Interviewer: The target is a bacterial transcriptional regulator of the ArsR family.

Target sequence: MDAQHDNDFYREGAAKAAQWLRALANEHRLLVLCLLLEADEMSVGELQARIALSQSALSQHLARMREEGLIAFRREAQTLYYRIEHPEVARLMATLKTLFCPDKPPEETA

Starting antibody Fv, each chain numbered sequentially: VH: QVQLQQSGPELEKPGASVKISCKASGYTFTGHYMNWVKQSHGKSLEWIGLIYAKSGRTSYNQKFRGKATLTVDKSSSTAYMDLLSLTSEDSAVYFCARMRLYPFAMDYWGSGTPVTVSS VL: DIELTQSPAIMSASPGEKVTMTCSASSSVNFLHWYQQKSGTSPKRWIYDASKLSSGVPGRFSGSGSGNSYSLTISSVEAEDDATYYCQQSDYYDSTFGSGTKVEIK

Backbone model:
């Protein structure tokens, strides 16, 4: 395996990873993903009740994350329900949640 | 409302193969893992592997590599497990079990499919 | 591979007793869950993510632990708690079950 072949392989992986990291690099989008991780799915209204954004701003973030493959939706009547549907995204978010967003505080330090 | 309906009991000869089904309903099949778990009579649970229903990607317990093959049919919301080259040690009850992408617990289980391999 | 050691393998208890069983992992695990299985039935998810009770699980059940040491406690056992309890670890794409603790109610 020559050096050119190896370099092309890693370049493609790095580009995909950078694309995902850019889509994740926003505290509102990370909060949406944490909420979806816990709840399995949520409507825009349910998300907006938990996030301090206008509906239009939230919708722009949801569109961005969907375009990048981080979330998907299903339609029920006039309501969209969003969810994390890619296992690798769920794994990444679970790791970030464990590091920065524990489920509850340690009882010894309360 | 979540239901996992497994195929019925199997009686096979050594060396045969068997295909067990698990039909899912009441949830978005393509958004979840399906696990398969073996329980020999009077013994503990053994994890066989999982499959992500949307992509068909699998992960296996190394003990079952070459023994079990996991597949899905998305159009019928059905997961399958093929057991190859059966021996008496493959006699067990086989469960399918749904797993959400987080926190990776098997939250709904099928009723189990008994497989008996006669000598 | 991660091994889960459950202790004790079998225990007997009278109604009203407090019982505690343990699940020890050979190395630190990311997620640990408990399942209840009654004779002749499928396992049921009982406690997930160390300490969260599944819907319908009586409040006398609790789970605790982190890293490689976990426990399930029944504060005051009842006859319906007669079952085998399995722990299970998950590492995203891999799972292991413990050998189980059989609880017999007198």
């Amino acid at each position: 395996m020559d050096a050119q072949h190896d370099n092309d392989f890693y370049r493609e992986g790095a580009a995909k990873a950078a694309q995902w990291l850019r889509a994740l690099a926003n505290e509102h989008r990370l909060l949406v993903l944490c909420l979806l991780l816990e709840a399995d799915e949520m409507s825009v209204g349910e998300l907006q009740a938990r996030i301090a954004l206008s509906q239009s701003a939230l919708s722009q973030h949801l569109a961005r994350m969907r375009e990048e493959g981080l979330i998907a939706f299903r339609r029920e009547a006039q309501t969209l329900y969003y969810r994390i549907e890619h296992p690798e995204v769920a794994r990444l978010m679970a790791t970030l949640k464990t590091l920065f967003c524990p489920d509850k505080p340690p009882e010894e330090t309360a | 409302q979540v239901q996992l309906q497994q195929s019925g009991p199997e009686l096979e000869k050594p060396g045969a193969s068997v295909k067990i089904s698990c039909k899912a309903s009441g949830y978005t099949f393509t958004g979840h893992y399906m696990n398969w778990v073996k329980q020999s009579h009077g013994k503990s649970l053994e994890w066989i592997g999982l499959i992500y229903a949307k992509s068909g990607r699998t992960s296996y317990n190394q003990k079952f590599r070459g023994k079990a093959t996991l597949t899905v049919d998305k159009s019928s919301s059905t997961a399958y497990m093929d057991l190859l080259s059966l021996t008496s040690e493959d006699s067990a009850v086989y469960f399918c079990a749904r797993m959400r992408l987080y926190p990776f617990a098997m939250d709904y289980w099928g009723s189990g499919t008994p497989v008996t391999v006669s000598s | 591979d991660i091994e889960l050691t459950q202790s004790p393998a079998i225990m007997s208890a009278s109604p009203g007793e407090k019982v505690t069983m343990t699940c020890s992992a050979s190395s630190s695990v990311n997620f640990l869950h408990w399942y209840q299985q009654k004779s002749g039935t499928s396992p049921k998810r009982w406690i997930y993510d160390a300490s969260k009770l599944s819907s319908g699980v009586p409040g006398r059940f609790s789970g605790s632990g982190s890293g490689n040491s976990y426990s399930l406690t029944i504060s005051s056992v009842e006859a319906e708690d007669d079952a085998t309890y399995y722990c299970q670890q998950s590492d995203y794409y891999d799972s292991t079950f413990g050998s189980g603790t059989k609880v017999e109610i007198k």

Designer: Every structure and outcome here is a computed prediction, with no laboratory measurement behind it.

Interviewer: The first step is VH L101M, in CDR-H3. What happens?

Designer: The modelled interaction gets much weaker. VH Leu101 rests against the target's Glu85, Pro87 and Ala90. Methionine is also hydrophobic, though longer and more flexible, but the variant has no reliable placement, so contacts cannot explain the drop.

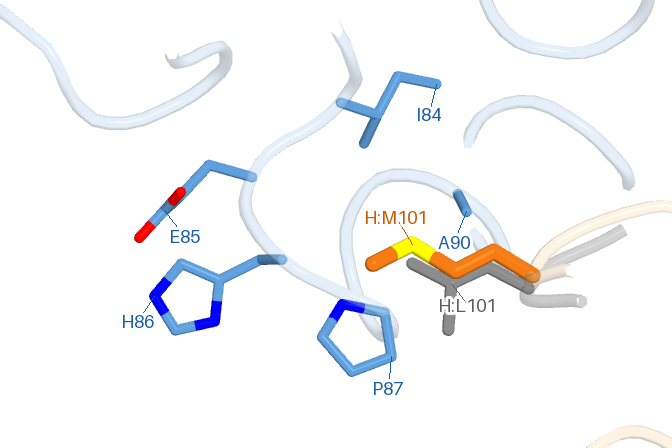
VH L101M near target Ile84 to Pro87 and Ala90, with the old side chain gray, the new one orange and the target blue. The close-ups each come from a single predicted structure, whose polar contacts are dashed; a bond that most other predictions lack is treated as absent in the text.

Interviewer: What about VH R100V/Y102K with VL Y92E?

Designer: The calculation strongly disfavors it. Originally, VH Arg100 hydrogen-bonds to the target's Glu38 backbone and touches Asp40, VH Tyr102 covers Leu37 and Ala94, and VL Tyr92 lies against Arg91. The variant finds no dependable pose. Losing a hydrogen-bond donor and two rings could all matter.

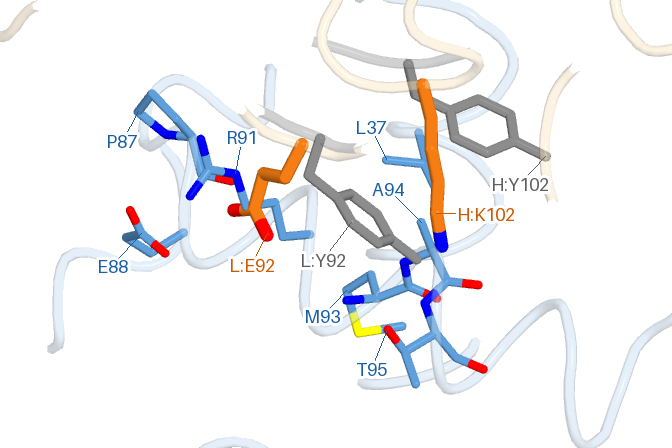
VH Y102K and VL Y92E, overlaid on the earlier pose, near target Leu37, Arg91 and Ala94.

Interviewer: And VH Y33F, in CDR-H1?

Designer: It is more likely to bind, by the model, and becomes the running best. Both rings sit against the target's Pro87, whose nonpolar surface presumably has no use for the hydroxyl. VH Thr28 also gains contact with target Arg83, and VH Leu101 with Ile84.

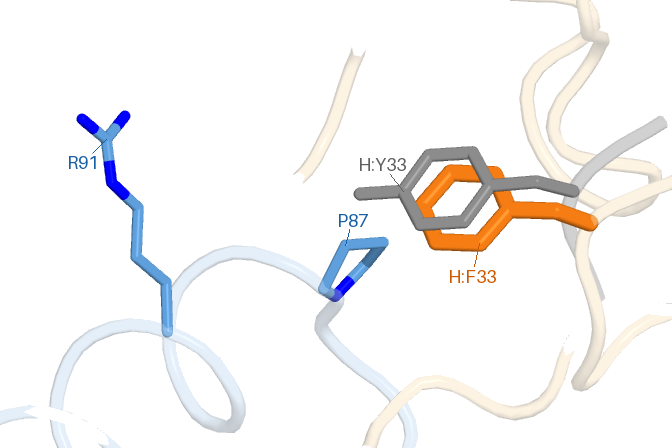
VH Y33F beside target Pro87 and Arg91.

Interviewer: Next comes VH Y52F/K54G/L101M, spanning CDR-H2 and CDR-H3.

Designer: The modelled interaction gets stronger, and all three carry forward. VH Phe52 stays on the target's Pro87 but gives up tyrosine's hydrogen bond to the Glu85 backbone, while VH Gly54 loses lysine's salt bridge to Glu85. VH Met101 adds His86 to leucine's contacts with Ile84, Pro87 and Ala90, and VL Asp91 forms a salt bridge with target Arg91. No single mutation can take the credit, but L101M's earlier result suggests that methionine depends on its surroundings.

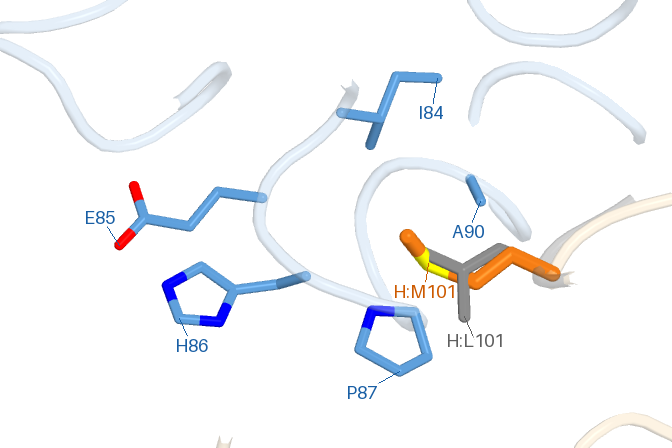
VH L101M against target Ile84 to Pro87 and Ala90.

Interviewer: How does VH M101F fare?

Designer: It is far less likely to bind, by the model. Phenylalanine touches the same target residues as methionine. VH Tyr102 gains target Glu38 and VL Tyr93 gains Pro87, while the VL Asp91 salt bridge disappears. That hardly explains so large a drop; perhaps a rigid ring fits poorly where a flexible chain adapts.

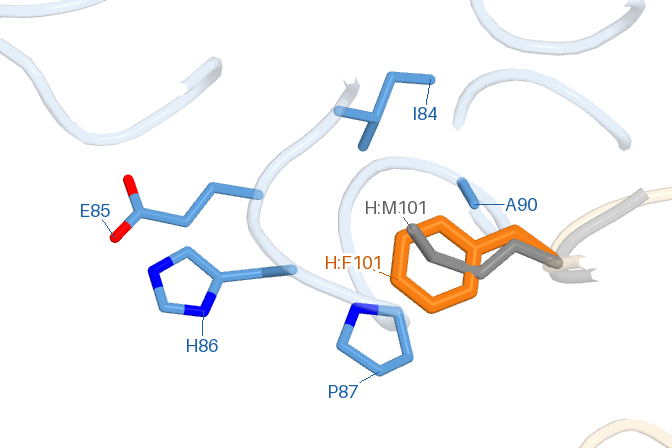
VH M101F against target Ile84 to Pro87 and Ala90.

Interviewer: Suppose we combine VH F33P/M101F with VL S54A.

Designer: That is heavily disfavored by the calculation, and no trustworthy pose emerges. Proline removes the aromatic ring that VH Phe33 lays on target Pro87, and M101F is already costly alone. VL Ser54, in CDR-L2, has no stable target contact to lose.

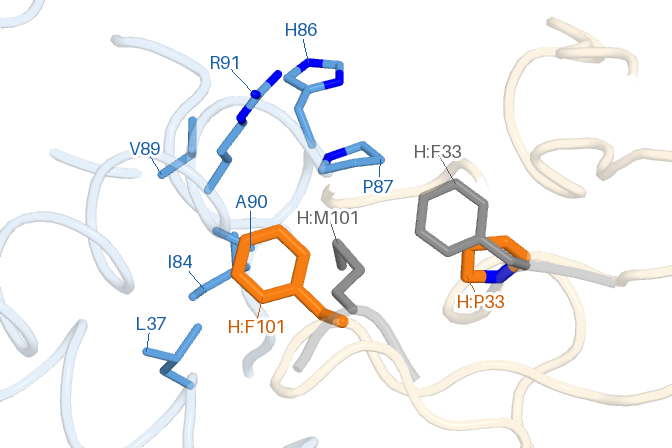
VH F33P/M101F, overlaid on the earlier pose, near target Ile84, His86, Pro87 and Ala90.

Interviewer: What do VH F52Q/R98H and VL Y92W do?

Designer: They make the modelled interaction much weaker. Polar VH Gln52 only grazes the target's Glu85 and Pro87, and VH His98 loses arginine's faint contact with Asp40. The bulkier VL Trp92 leaves Arg91 for Pro87 and Glu88. VH Thr28 gains target Arg74 and VH His32 gains Asp40. Poorer cover of Pro87 from CDR-H2 may contribute, but the mutations cannot be separated.

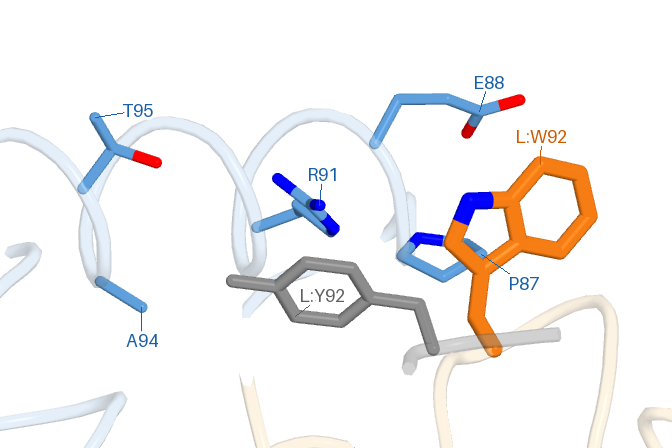
VL Y92W near target Pro87, Glu88 and Arg91.

Interviewer: And VH M101R?

Designer: By the model, binding becomes much less likely. Methionine's contacts around target Ile84, Pro87 and Ala90 give way to an uncertain pose. Burying a charge in that largely nonpolar patch is probably expensive.

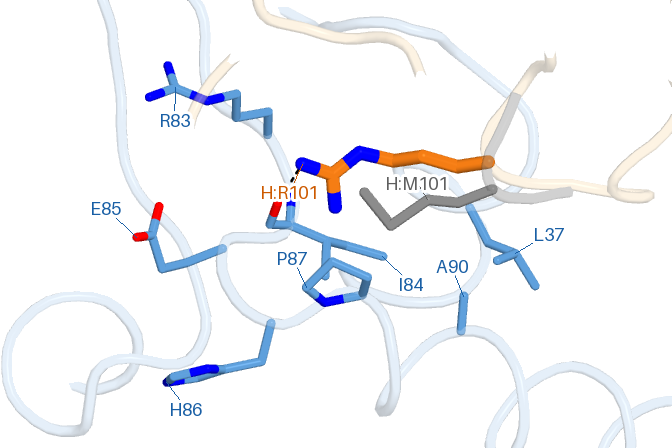
VH M101R near target Ile84 to Pro87 and Ala90.

Interviewer: Next door, what about VH R100K?

Designer: The calculation disfavors it. Lysine keeps the charge but loses the hydrogen bond to the target's Glu38 backbone and only brushes Asp40. Arginine's longer reach and broad, flat donor group seem to matter beyond charge.

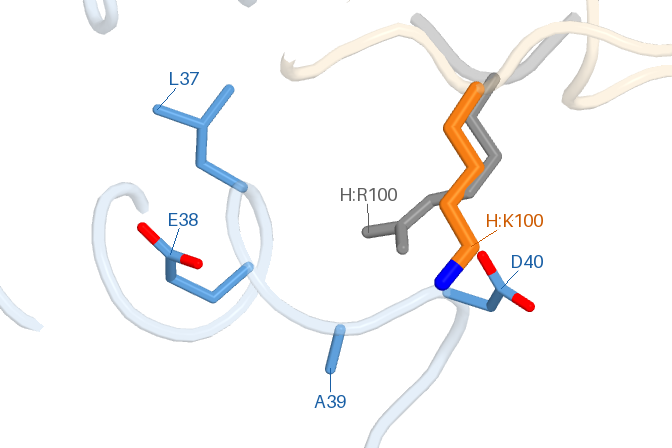
VH R100K beside target Leu37 to Asp40.

Interviewer: Now take VH F33Y/F52M with VL Y92Q.

Designer: The modelled interaction weakens sharply, leaving no credible pose. This undoes the favored Y33F and removes the rings that meet target Pro87 from VH position 52 and Arg91 from VL position 92. Any of these could contribute.

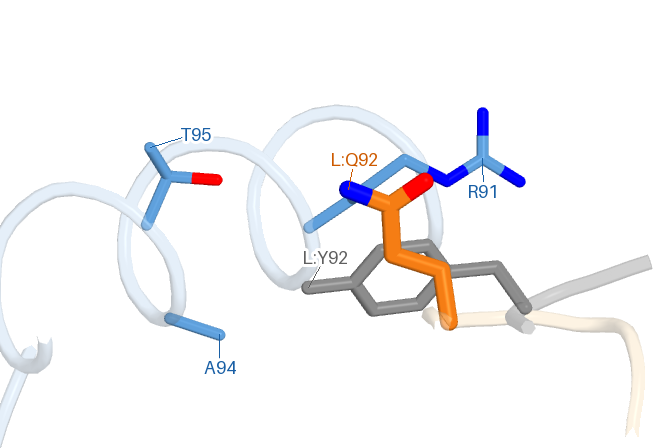
VL Y92Q near target Arg91, Ala94 and Thr95.

Interviewer: What does VH A53P change, in CDR-H2?

Designer: The modelled interaction is essentially unchanged, so the running best keeps alanine. Neither residue makes lasting contact with the target, and the loop apparently tolerates proline's stiffer backbone.

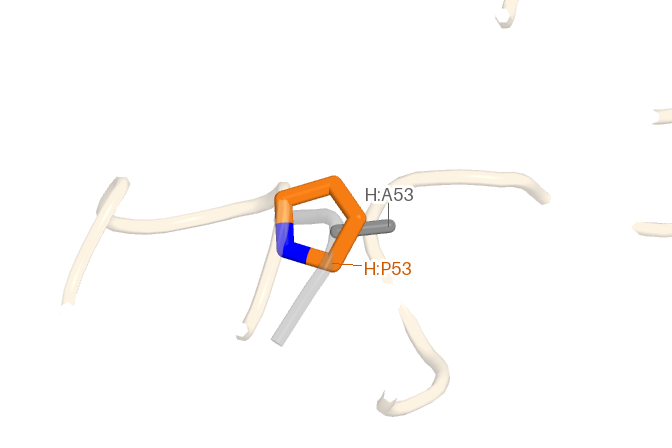
VH A53P, with no target residue close enough to draw.

Interviewer: How about VH F33V?

Designer: It is less likely to bind, by the model. Valine is hydrophobic but apparently too short to reach target Pro87. VH Met101 also loses target Ile84, and the VL Asp91 salt bridge goes. New contacts do not compensate: VH Phe104 meets target Ala94, while VL Tyr92 and Tyr93 hydrogen-bond to Thr95 and the Pro87 backbone, respectively.

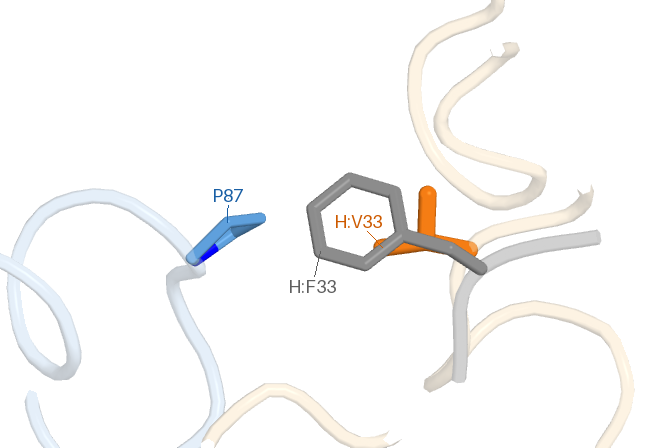
VH F33V near target Pro87.

Interviewer: And VH F104L, in CDR-H3?

Designer: The calculation favors it, making it the running best. Neither side chain holds a contact with the target, so the effect is probably indirect, perhaps through how the loops settle. VL Tyr92 gains target Ala90. The VL Asp91 salt bridge to target Arg91 is lost, so it appears dispensable.

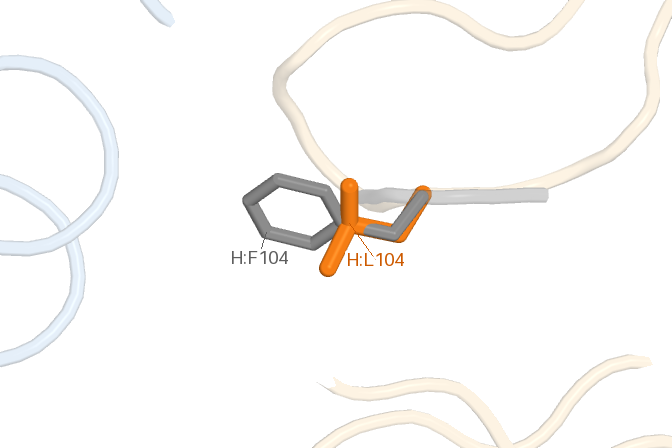
VH F104L, with no target residue near enough to show.

Interviewer: What follows from VH T28Q/F33Y/M101S?

Designer: A much weaker modelled interaction, with no settled pose. In the running best, VH Thr28 hydrogen-bonds to target Glu41 and touches Arg83. That residue is replaced, position 33 regains its hydroxyl, and small, polar serine probably cannot fill methionine's space. Their individual effects are unknown.

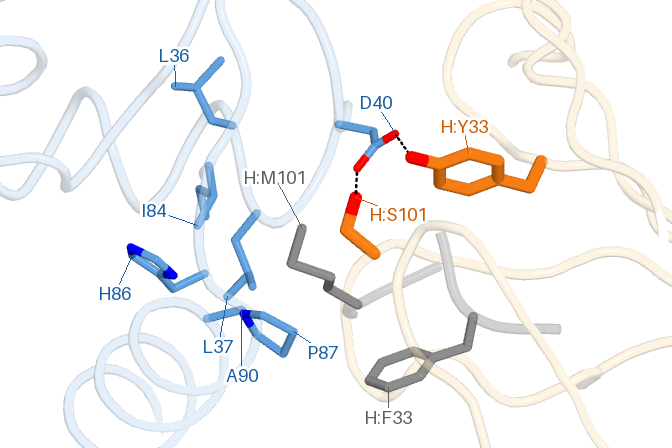
VH F33Y/M101S near target Ile84, His86, Pro87 and Ala90.

Interviewer: What about VL Y92D, in CDR-L3?

Designer: Binding becomes less likely, by the model. Aspartate makes a salt bridge with target Arg91, replacing tyrosine's packing against Ala90 and Arg91. VL Tyr93 also trades its hydrogen bond to target Glu88 for contact with Pro87. A broad ring seems to suit this helix better than a charge pair, which must compete with water.

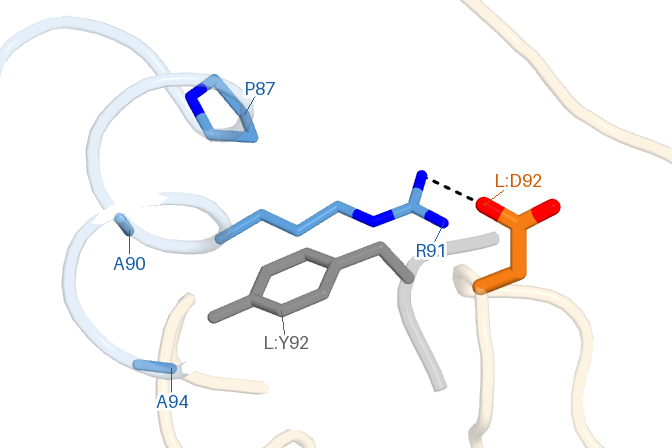
VL Y92D beside target Pro87, Ala90, Arg91 and Ala94.

Interviewer: And VH F52I?

Designer: It is strongly disfavored by the calculation. The binder adopts a different pose, with isoleucine off target Pro87 and just skimming Arg83. A branched hydrophobic chain apparently cannot stand in for the flat ring.

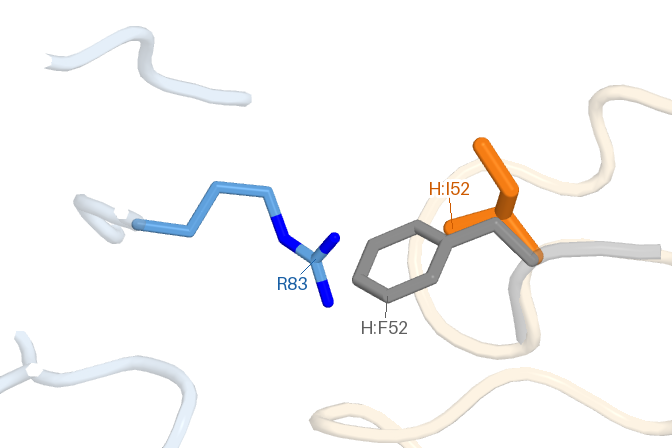
VH F52I near target Arg83, with the old binder overlaid on the new pose.

Interviewer: Which design comes out best overall?

Designer: The one carrying VH Y33F/Y52F/K54G/L101M/F104L, with VL unchanged. It is far more likely to bind than the starting design, by the model, and its interface is predicted with confidence.

Its sequence: VH: QVQLQQSGPELEKPGASVKISCKASGYTFTGHFMNWVKQSHGKSLEWIGLIFAGSGRTSYNQKFRGKATLTVDKSSSTAYMDLLSLTSEDSAVYFCARMRMYPLAMDYWGSGTPVTVSS VL: DIELTQSPAIMSASPGEKVTMTCSASSSVNFLHWYQQKSGTSPKRWIYDASKLSSGVPGRFSGSGSGNSYSLTISSVEAEDDATYYCQQSDYYDSTFGSGTKVEIK

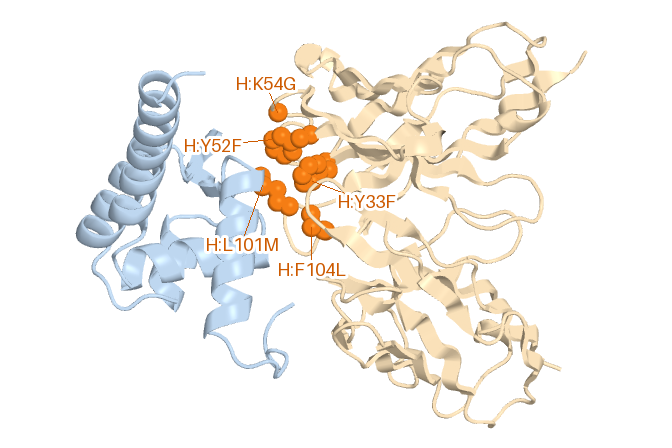
The whole final complex, with the target pale blue, the binder pale orange and side chains that differ from the start as orange spheres.

Interviewer: So what does this target want from a binder?

Designer: The predictions favor nonpolar cover around its Pro87: phenylalanines at VH 33 and 52, and, in that setting, flexible VH Met101 across Ile84, His86, Pro87 and Ala90. They favor VH Arg100 for hydrogen bonds to the target's Leu37 and Glu38 backbone, and leucine at VH 104, away from the contact surface.

The best design also lays VH Tyr102 on target Leu37 and Ala94, and VL Tyr92 on Ala90 and Arg91. Its polar contacts, none tested by a lone mutation, join VH Thr28 to target Glu41, VH His32 to Asp40, and both VH Arg57 and VL Tyr93 to Glu88.

The predictions argue against branched aliphatic replacements for the rings on Pro87, phenylalanine or arginine at VH 101, lysine at VH 100, and trading VL Tyr92's packing for a salt bridge.